# Designing a minibinder for a cupin domain protein

The target is a cupin domain-containing protein from Alphaproteobacteria.

Target sequence: MVVASRSGAKLNMNIAALKEKLAADGFREIDVLEWEADRFNETHSHPYTARAYILSGTLTVDCGTEATTCGKGDEFTLEPNIPHTERAGPEGVKFVFGIKR

Starting minibinder: QKSFESFVERIAKKAYPILKEAAKERGKKLRMSYETAKKVVFSALEEYLEKGLDEAEYKEALIDKITIHAPDLSYDVIEEVVDRVFREFQ

This is the structural model for those sequences.
């Protein structure tokens, strides 16, 4: 069971292209989010697959068994119903986000 | 367009205070502003109209969008709030 995955390849940071890629992969509710520096979201879960492409800053997602820090050009995917926390880095984080059911 | 804005305002005005209270009851602050709540409701309405969603699909899209912007509240809490709001408009 894969709790989270991270692409090893840097992606094109064109927002429109990233949104199109998410849509082509079946993701919905696609939007661009920006969180302030050091924002910490307490443990939560949701019934959908979440995917994000980091545009700037960093985002650390901690699933209890492992933590993954993603920066500019990284892709992050989290499987449904996995309890996790999220922390924006010292410069905040901006990312393109989508969900898939 | 004017009727869509009125609908958005009515939904947001009803939902936002309930979400704030739910967060407060759990020792949290709601991180979604009222202006963001209006944008989320409007965005879900745009998707509804563009894709021809039914009411249940619209509610699901709204719940998902609120969850994205208010991750400190559980999905179940947000779902309950949205369901309550729509029941009061039935």
């Amino acid at each position: 069971m894969v709790v989270a995955s991270r692409s090893g390849a840097k992606l094109n940071m064109n927002i429109a292209a990233l949104k199109e890629k998410l849509a082509a992969d079946g993701f919905r509710e696609i939007d661009v989010l920006e969180w302030e520096a050091d924002r910490f979201n307490e443990t939560h879960s949701h019934p959908y697959t979440a995917r994000a492409y980091i545009l700037s800053g960093t985002l650390t997602v901690d699933c209890g068994t492992e933590a993954t820090t993603c920066g500019k050009g990284d892709e992050f995917t989290l499987e449904p119903n996995i309890p996790h926390t999220e922390r924006a880095g010292p410069e905040g984080v901006k990312f393109v986000f989508g969900i898939k059911r | 367009q004017k009727s869509f804005e009125s609908f958005v305002e009515r939904i947001a005005k009803k939902a936002y205070p309930i979400l704030k209270e739910a967060a407060k009851e759990r020792g949290k602050k709601l991180r979604m502003s009222y202006e963001t709540a209006k944008k989320v409701v409007f965005s879900a309405l745009e998707e509804y109209l563009e894709k021809g969603l039914d009411e249940a699909e619209y509610k699901e899209a709204l719940i998902d969008k609120i969850t994205i912007h208010a991750p400190d509240l559980s999905y179940d809490v947000i779902e309950e709030v949205v369901d309550r709001v729509f029941r009061e408009f039935q």

All structures and binding outcomes here are computed predictions, and none comes from an assay.

## Helix 3 and the binder's loops

Problem: Is the D64R mutant predicted to be a weaker or stronger partner than its parent, the best design so far?

Solution: Much weaker, it appears. In helix 3, binder Asp64 rests against target Tyr48 and Ile99 and forms a salt bridge with Arg101, though it lies near the like-charged Glu29. The mutant has no reliable docked structure, probably because arginine brings a bulky positive group up against Arg101.

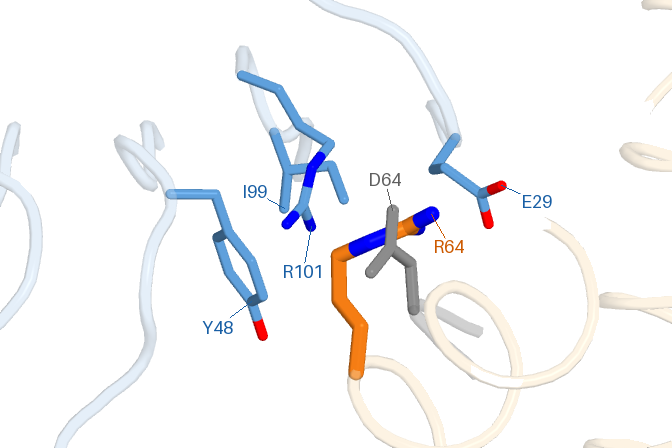
D64R near target Glu29, Tyr48, Ile99 and Arg101, with the old side chain gray, the new one orange and target residues blue. Each close-up shows one of several predicted models, with close polar atoms joined by dashes; the discussion ignores those that don't recur across predictions.

Problem: Estimate whether I68S improves, impairs or maintains binding.

Solution: It likely impairs binding severely. Binder Ile68, also in helix 3, sits on a hydrophobic patch formed by target Leu33, Phe97 and Ile99. Small, polar serine presumably cannot cover these strand residues, and the mutant cannot be placed with confidence.

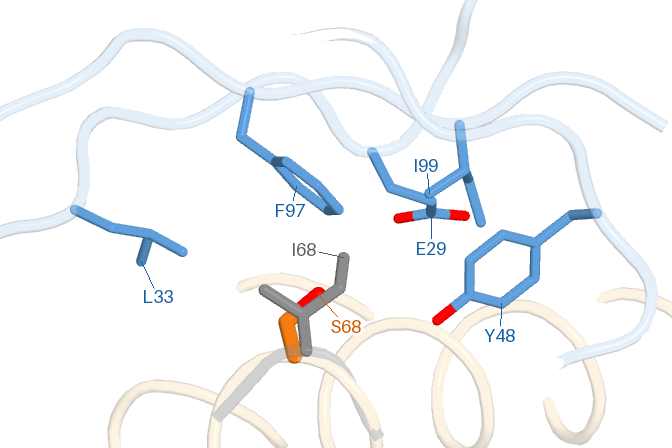
I68S laid onto the parent's pose, near target Leu33, Phe97 and Ile99.

Problem: If you tried P71D, what outcome for binding would you anticipate?

Solution: Essentially no predicted change. The binder's loop residue Pro71 leans on target Asn41 and His44, whereas aspartate forms a salt bridge with target Arg39. The exchange seems even, and the parent keeps proline.

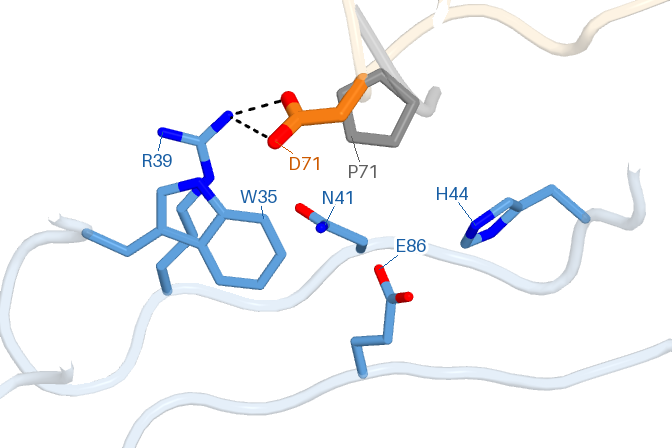
P71D beside target Arg39, Asn41 and His44.

Problem: Would K65N be a gain or a loss for binding?

Solution: Neither, by prediction. In helix 3, binder Lys65 lies along target Glu29 and pairs with its charge. Asparagine keeps the contact through a hydrogen bond, which may suffice. Elsewhere, binder Lys39 gains a salt bridge to target Asp31, binder Thr67 meets target His46, and binder Tyr75 leaves target Tyr48. Lysine stays.

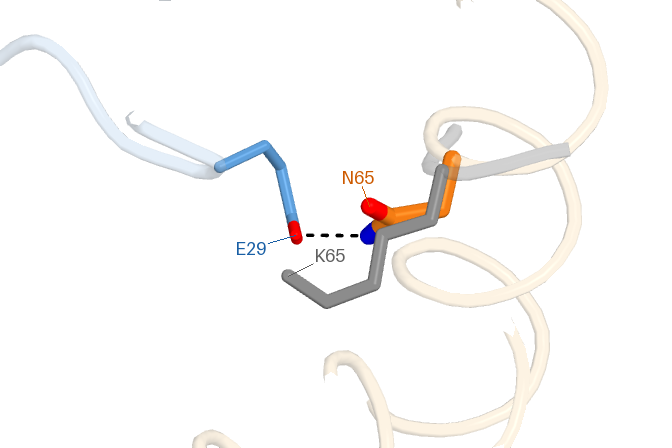
K65N beside target Glu29.

Problem: What do R31T and I68L together do to binding?

Solution: They weaken predicted binding. The binder's loop residue Arg31 hydrogen-bonds to target Asn41 and the Phe40 backbone, while touching the like-charged Arg39. Threonine may be too short for that role, and leucine may fit the hydrophobic patch less well than Ile68. No dependable pose emerges, and neither mutation can be blamed individually.

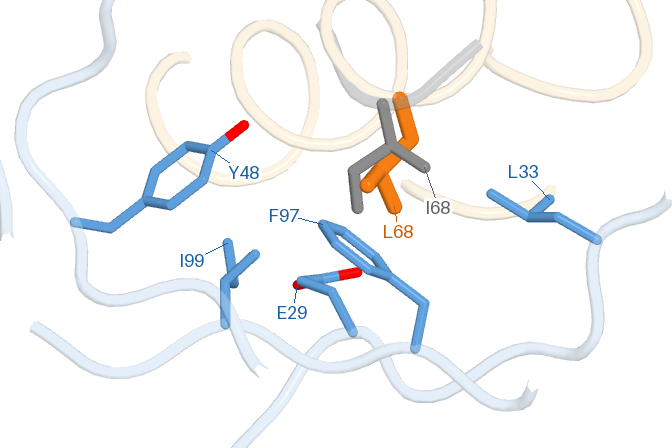
I68L, one mutation of the pair, near target Leu33, Phe97 and Ile99.

Problem: Is the H69Q mutant a weaker or stronger partner for the target?

Solution: Much stronger, the prediction suggests. In helix 3, binder His69 only grazes target Asp31, Leu33 and Arg39, and glutamine just brushes Arg39. Binder Tyr75 also loses contact with target Tyr48. These contacts do not explain the gain. H69Q is carried forward as the new parent.

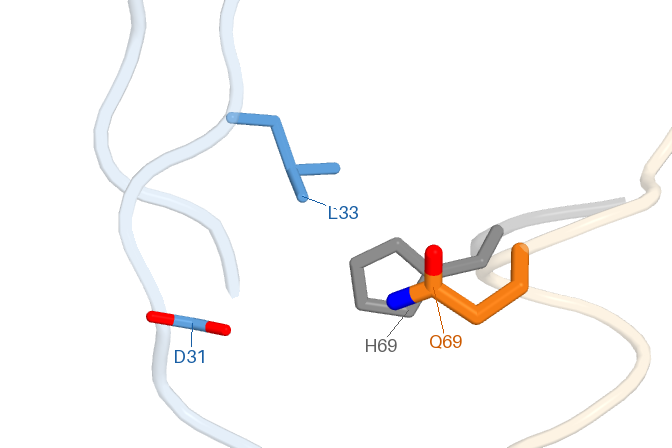
H69Q near target Asp31 and Leu33.

## Helices facing the target's loops

Problem: Estimate whether E47Q improves, impairs or maintains binding.

Solution: It likely maintains binding. Binder Glu47, in helix 2, sits near the like-charged target Glu29. Neutral glutamine removes that pairing but only skims target Arg28 and Glu29. Any repulsion here seems to cost little, and the parent is unchanged.

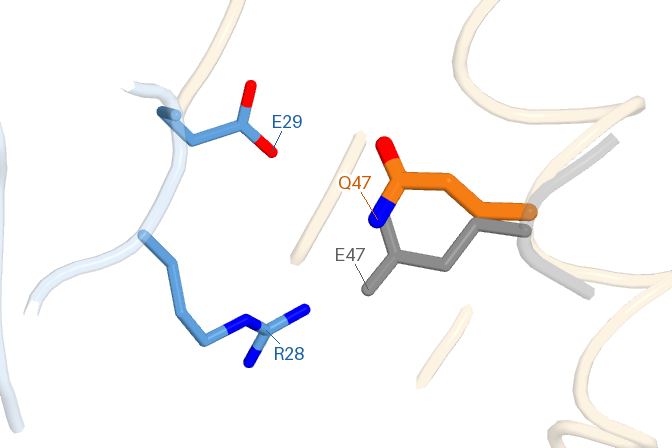
E47Q near target Arg28 and Glu29.

Problem: If you tried E60Y with T67W, what outcome would you anticipate?

Solution: A steep decline in predicted binding. In helix 3, binder Glu60 forms a salt bridge with target Arg101, and binder Thr67 lightly touches target His46 and Tyr48. The mutant has no trustworthy pose. The lost charge, crowding by tryptophan, or both could be responsible.

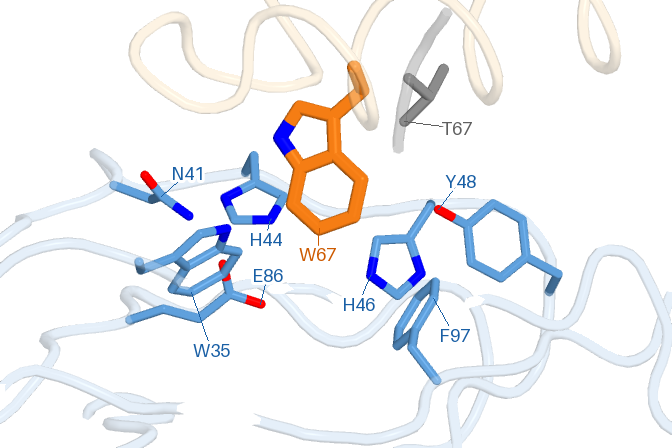
T67W, one mutation of the pair, among target Trp35, His44, His46, Tyr48 and Phe97.

Problem: Would Y75P be a gain or a loss for binding?

Solution: A large predicted loss. Binder Tyr75, in helix 4, lies against target His46 and Pro47 and hydrogen-bonds to Arg101. Proline has neither the aromatic ring nor the hydroxyl and may distort the helix, which could explain why the mutant's placement is uncertain.

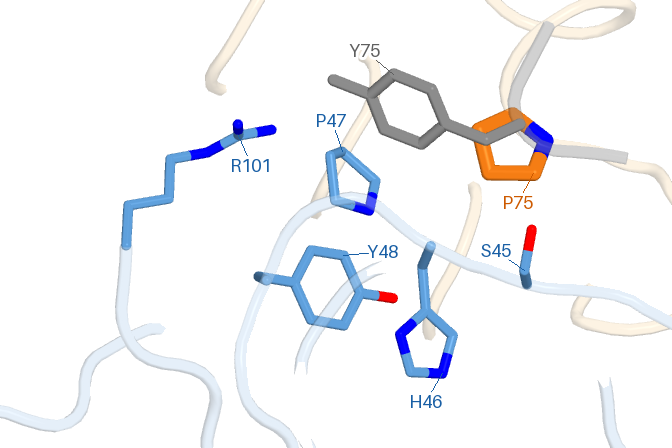
Y75P beside target His46, Pro47, Tyr48 and Arg101.

Problem: What does D64F do to binding?

Solution: It sharply weakens predicted binding. In this parent, binder Asp64 forms salt bridges with target Arg28 and Arg101 while touching Tyr48 and Ile99. Phenylalanine yields no convincing complex. As with arginine, the missing negative charge and added bulk are plausible causes.

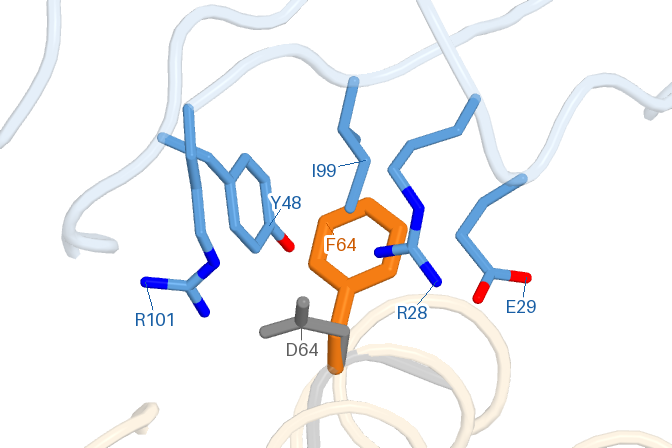
D64F laid onto the parent's pose, near target Arg28, Tyr48, Ile99 and Arg101.

## The binder's loops and helix 2

Problem: Is the mutant with R31Y and D72N a weaker or stronger partner?

Solution: Stronger, it appears from the prediction. Binder Arg31 here pairs with target Glu36 but presses against the positive Arg39. Tyrosine gives up the salt bridge, stays against Arg39 and hydrogen-bonds to the Phe40 backbone. In another binder loop, Asn72 keeps Asp72's hydrogen bond to the target Glu42 backbone and adds close contact with Asn41 and Glu42.

Binder Gln69 also gains a backbone hydrogen bond with target Arg39, while binder Lys28 loses its salt bridge to target Glu42. Neutral side chains may suit this charged surface better, though neither mutation is tested alone. Both enter the parent.

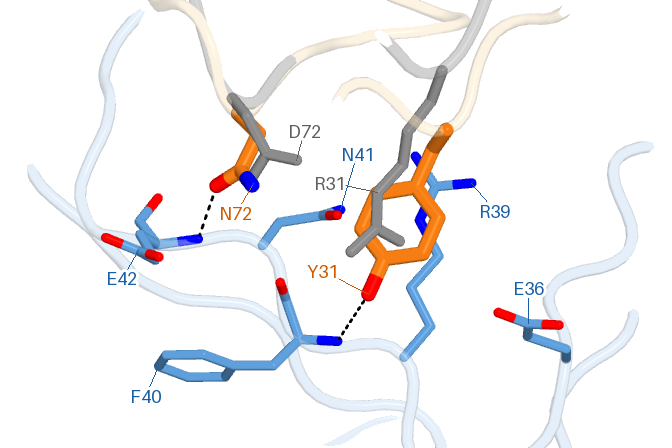
R31Y and D72N near target Glu36, Arg39, Phe40, Asn41 and Glu42.

Problem: Estimate whether S43L improves, impairs or maintains binding.

Solution: It likely improves binding. Neither serine nor leucine at this position in binder helix 2 makes lasting contact with the target, so contacts offer no explanation. Leucine favors helices and might steady the binder's fold. S43L is carried forward.

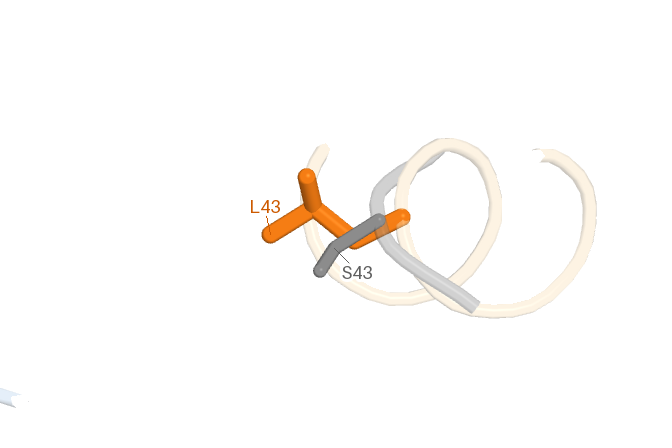
S43L, with no target residue close enough to be drawn.

## Around target Glu29, Asp31 and Ile99

Problem: If you tried K65Y, what outcome would you anticipate?

Solution: A large predicted decline. Tyrosine still touches target Glu29 but loses Lys65's salt bridge. Binder Ile68 slips off Glu29, binder Asn72 loses its hold on target Asn41 and Glu42, and binder Lys51 approaches the like-charged target Arg28. New salt bridges, from binder Lys28 to target Glu42 and binder Lys39 to target Asp31, do not compensate. Since asparagine is tolerated in an earlier parent, the bulky ring may matter more than the lost charge.

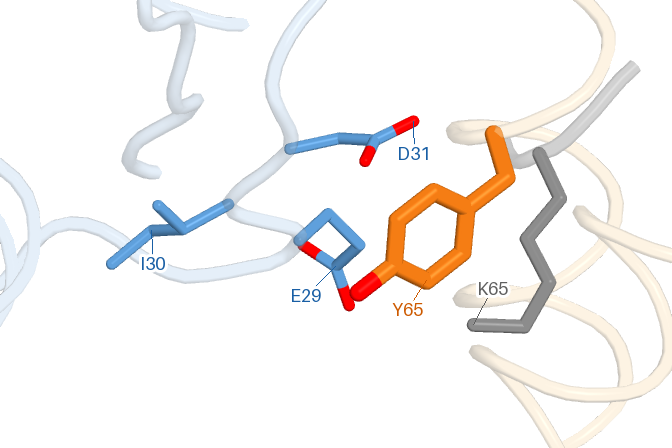
K65Y near target Glu29, Ile30 and Asp31.

Problem: Would D64G be a gain or a loss for binding?

Solution: A heavy predicted loss. Glycine gives up Asp64's salt bridge to target Arg101 and its contact with Tyr48, and hardly reaches Ile99. Binder Tyr75 also loses its hydrogen bond to Arg101. Bulk cannot be the problem here, so the missing carboxylate is the likeliest cause shared by the mutants at this position.

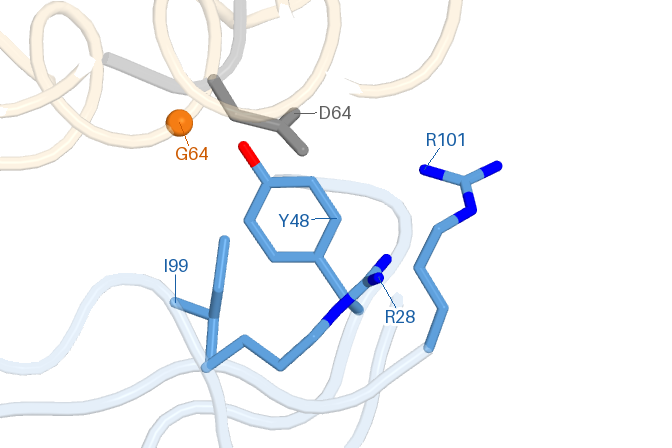
D64G near target Arg28, Tyr48, Ile99 and Arg101.

Problem: What do K39R and K65Y together do to binding?

Solution: They weaken predicted binding. Binder Lys39, in helix 2, has no persistent partner, whereas arginine forms a salt bridge with target Asp31. Tyr65 again touches target Glu29 without a charge pair, and binder Ile68 and Asn72 lose the same contacts as before. The drop is smaller than with K65Y alone, so arginine may partly compensate.

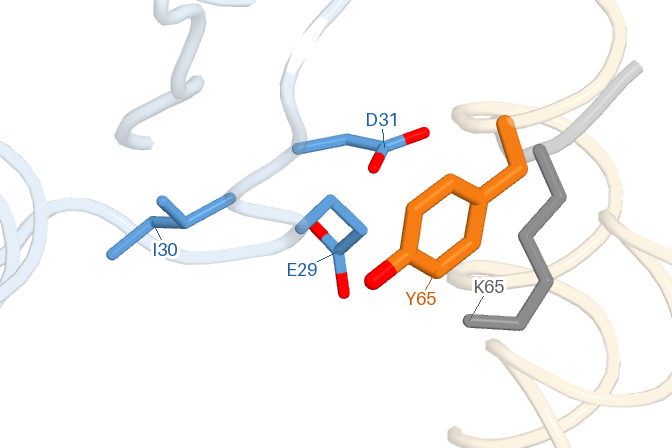
K65Y, from the mutant that also carries K39R, near target Glu29, Ile30 and Asp31.

Problem: Is the mutant with E47Q and K65Y a weaker or stronger partner?

Solution: Far weaker, by prediction. Binder Gln47 removes a negative charge near target Glu29, but Tyr65 again lacks the salt bridge, and the losses at binder Ile68 and Asn72 recur. Binder Asp64 also lies near the like-charged Glu29. The resemblance to K65Y alone points to tyrosine as the cause.

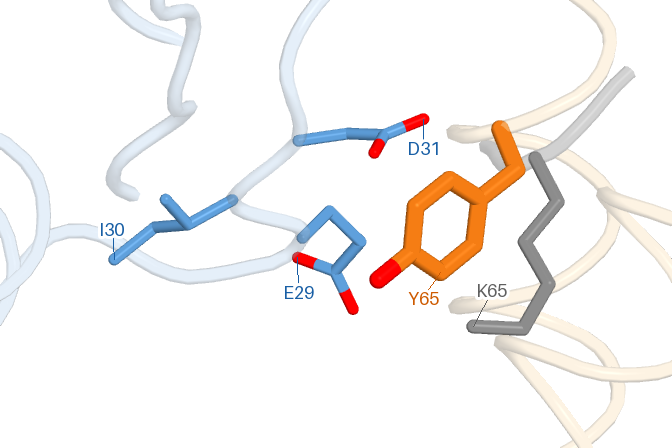
K65Y, from the mutant that also carries E47Q, near target Glu29, Ile30 and Asp31.

Problem: Estimate whether K39R alone improves, impairs or maintains binding.

Solution: It likely maintains binding. Arginine again reaches target Asp31, which the binder's lysine does not steadily contact. A salt bridge at the rim may be worth little because water competes for both charges. The parent keeps lysine.

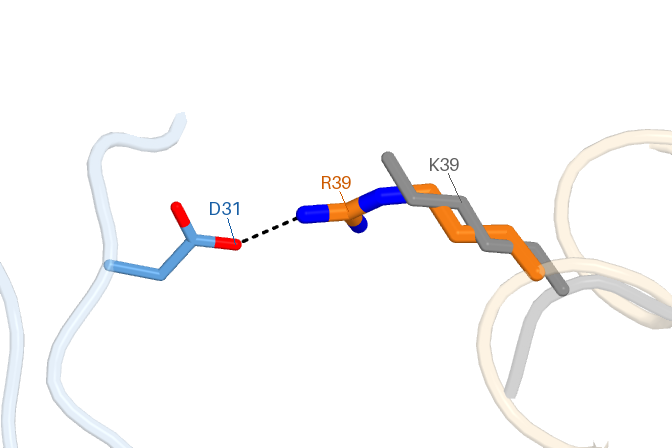
K39R beside target Asp31.

Problem: If you tried I68G, what outcome would you anticipate?

Solution: A severe decline in predicted binding. Binder Ile68 covers target Leu33, Phe97 and Ile99 and touches Glu29, while the glycine mutant cannot be docked reliably. As with serine, the hydrophobic patch is probably left uncovered, and glycine may also loosen helix 3.

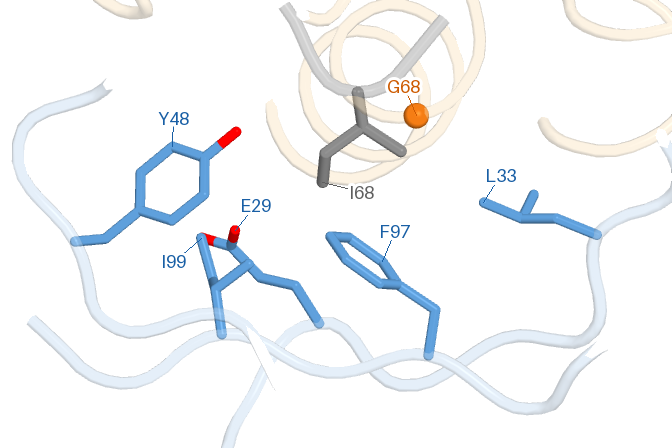
I68G near target Glu29, Leu33, Phe97 and Ile99.

## What this target wants from a binder

The best design carries R31Y, S43L, H69Q and D72N. It is predicted to bind far better than the start, with a confidently modelled interface.

Final sequence: QKSFESFVERIAKKAYPILKEAAKERGKKLYMSYETAKKVVFLALEEYLEKGLDEAEYKEALIDKITIQAPNLSYDVIEEVVDRVFREFQ

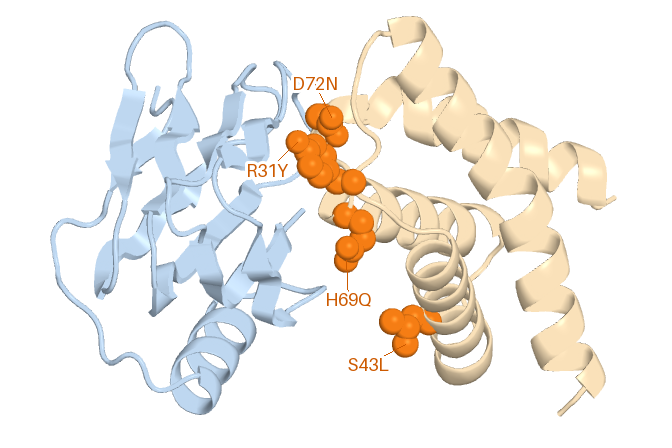
The final complex, with the target pale blue, the binder pale orange and side chains that differ from the start as orange spheres.

The predictions favor an interface built around helix 3, with isoleucine at binder position 68 covering target Leu33, Phe97 and Ile99. They also favor surrounding target Arg101 with the carboxylate of binder Asp64 and the hydroxyl of binder Tyr75, whose ring lies against target His46, Pro47 and Tyr48. Binder Glu60 pairs with Arg101 too, though its contribution is not isolated.

Along target Arg39 to Glu42, the favored binder residues are neutral: Gln69, and Tyr31 together with Asn72. Leucine is preferred to serine at binder position 43, without steady target contact. Position 65 accepts lysine or asparagine against target Glu29, and the mutations tried singly at 39, 47 and 71 make little difference.

The predictions argue against removing the acid at 64, shrinking the side chain at 68, or placing tyrosine at 65 or proline at 75. They also disfavor the pairs R31T with I68L and E60Y with T67W.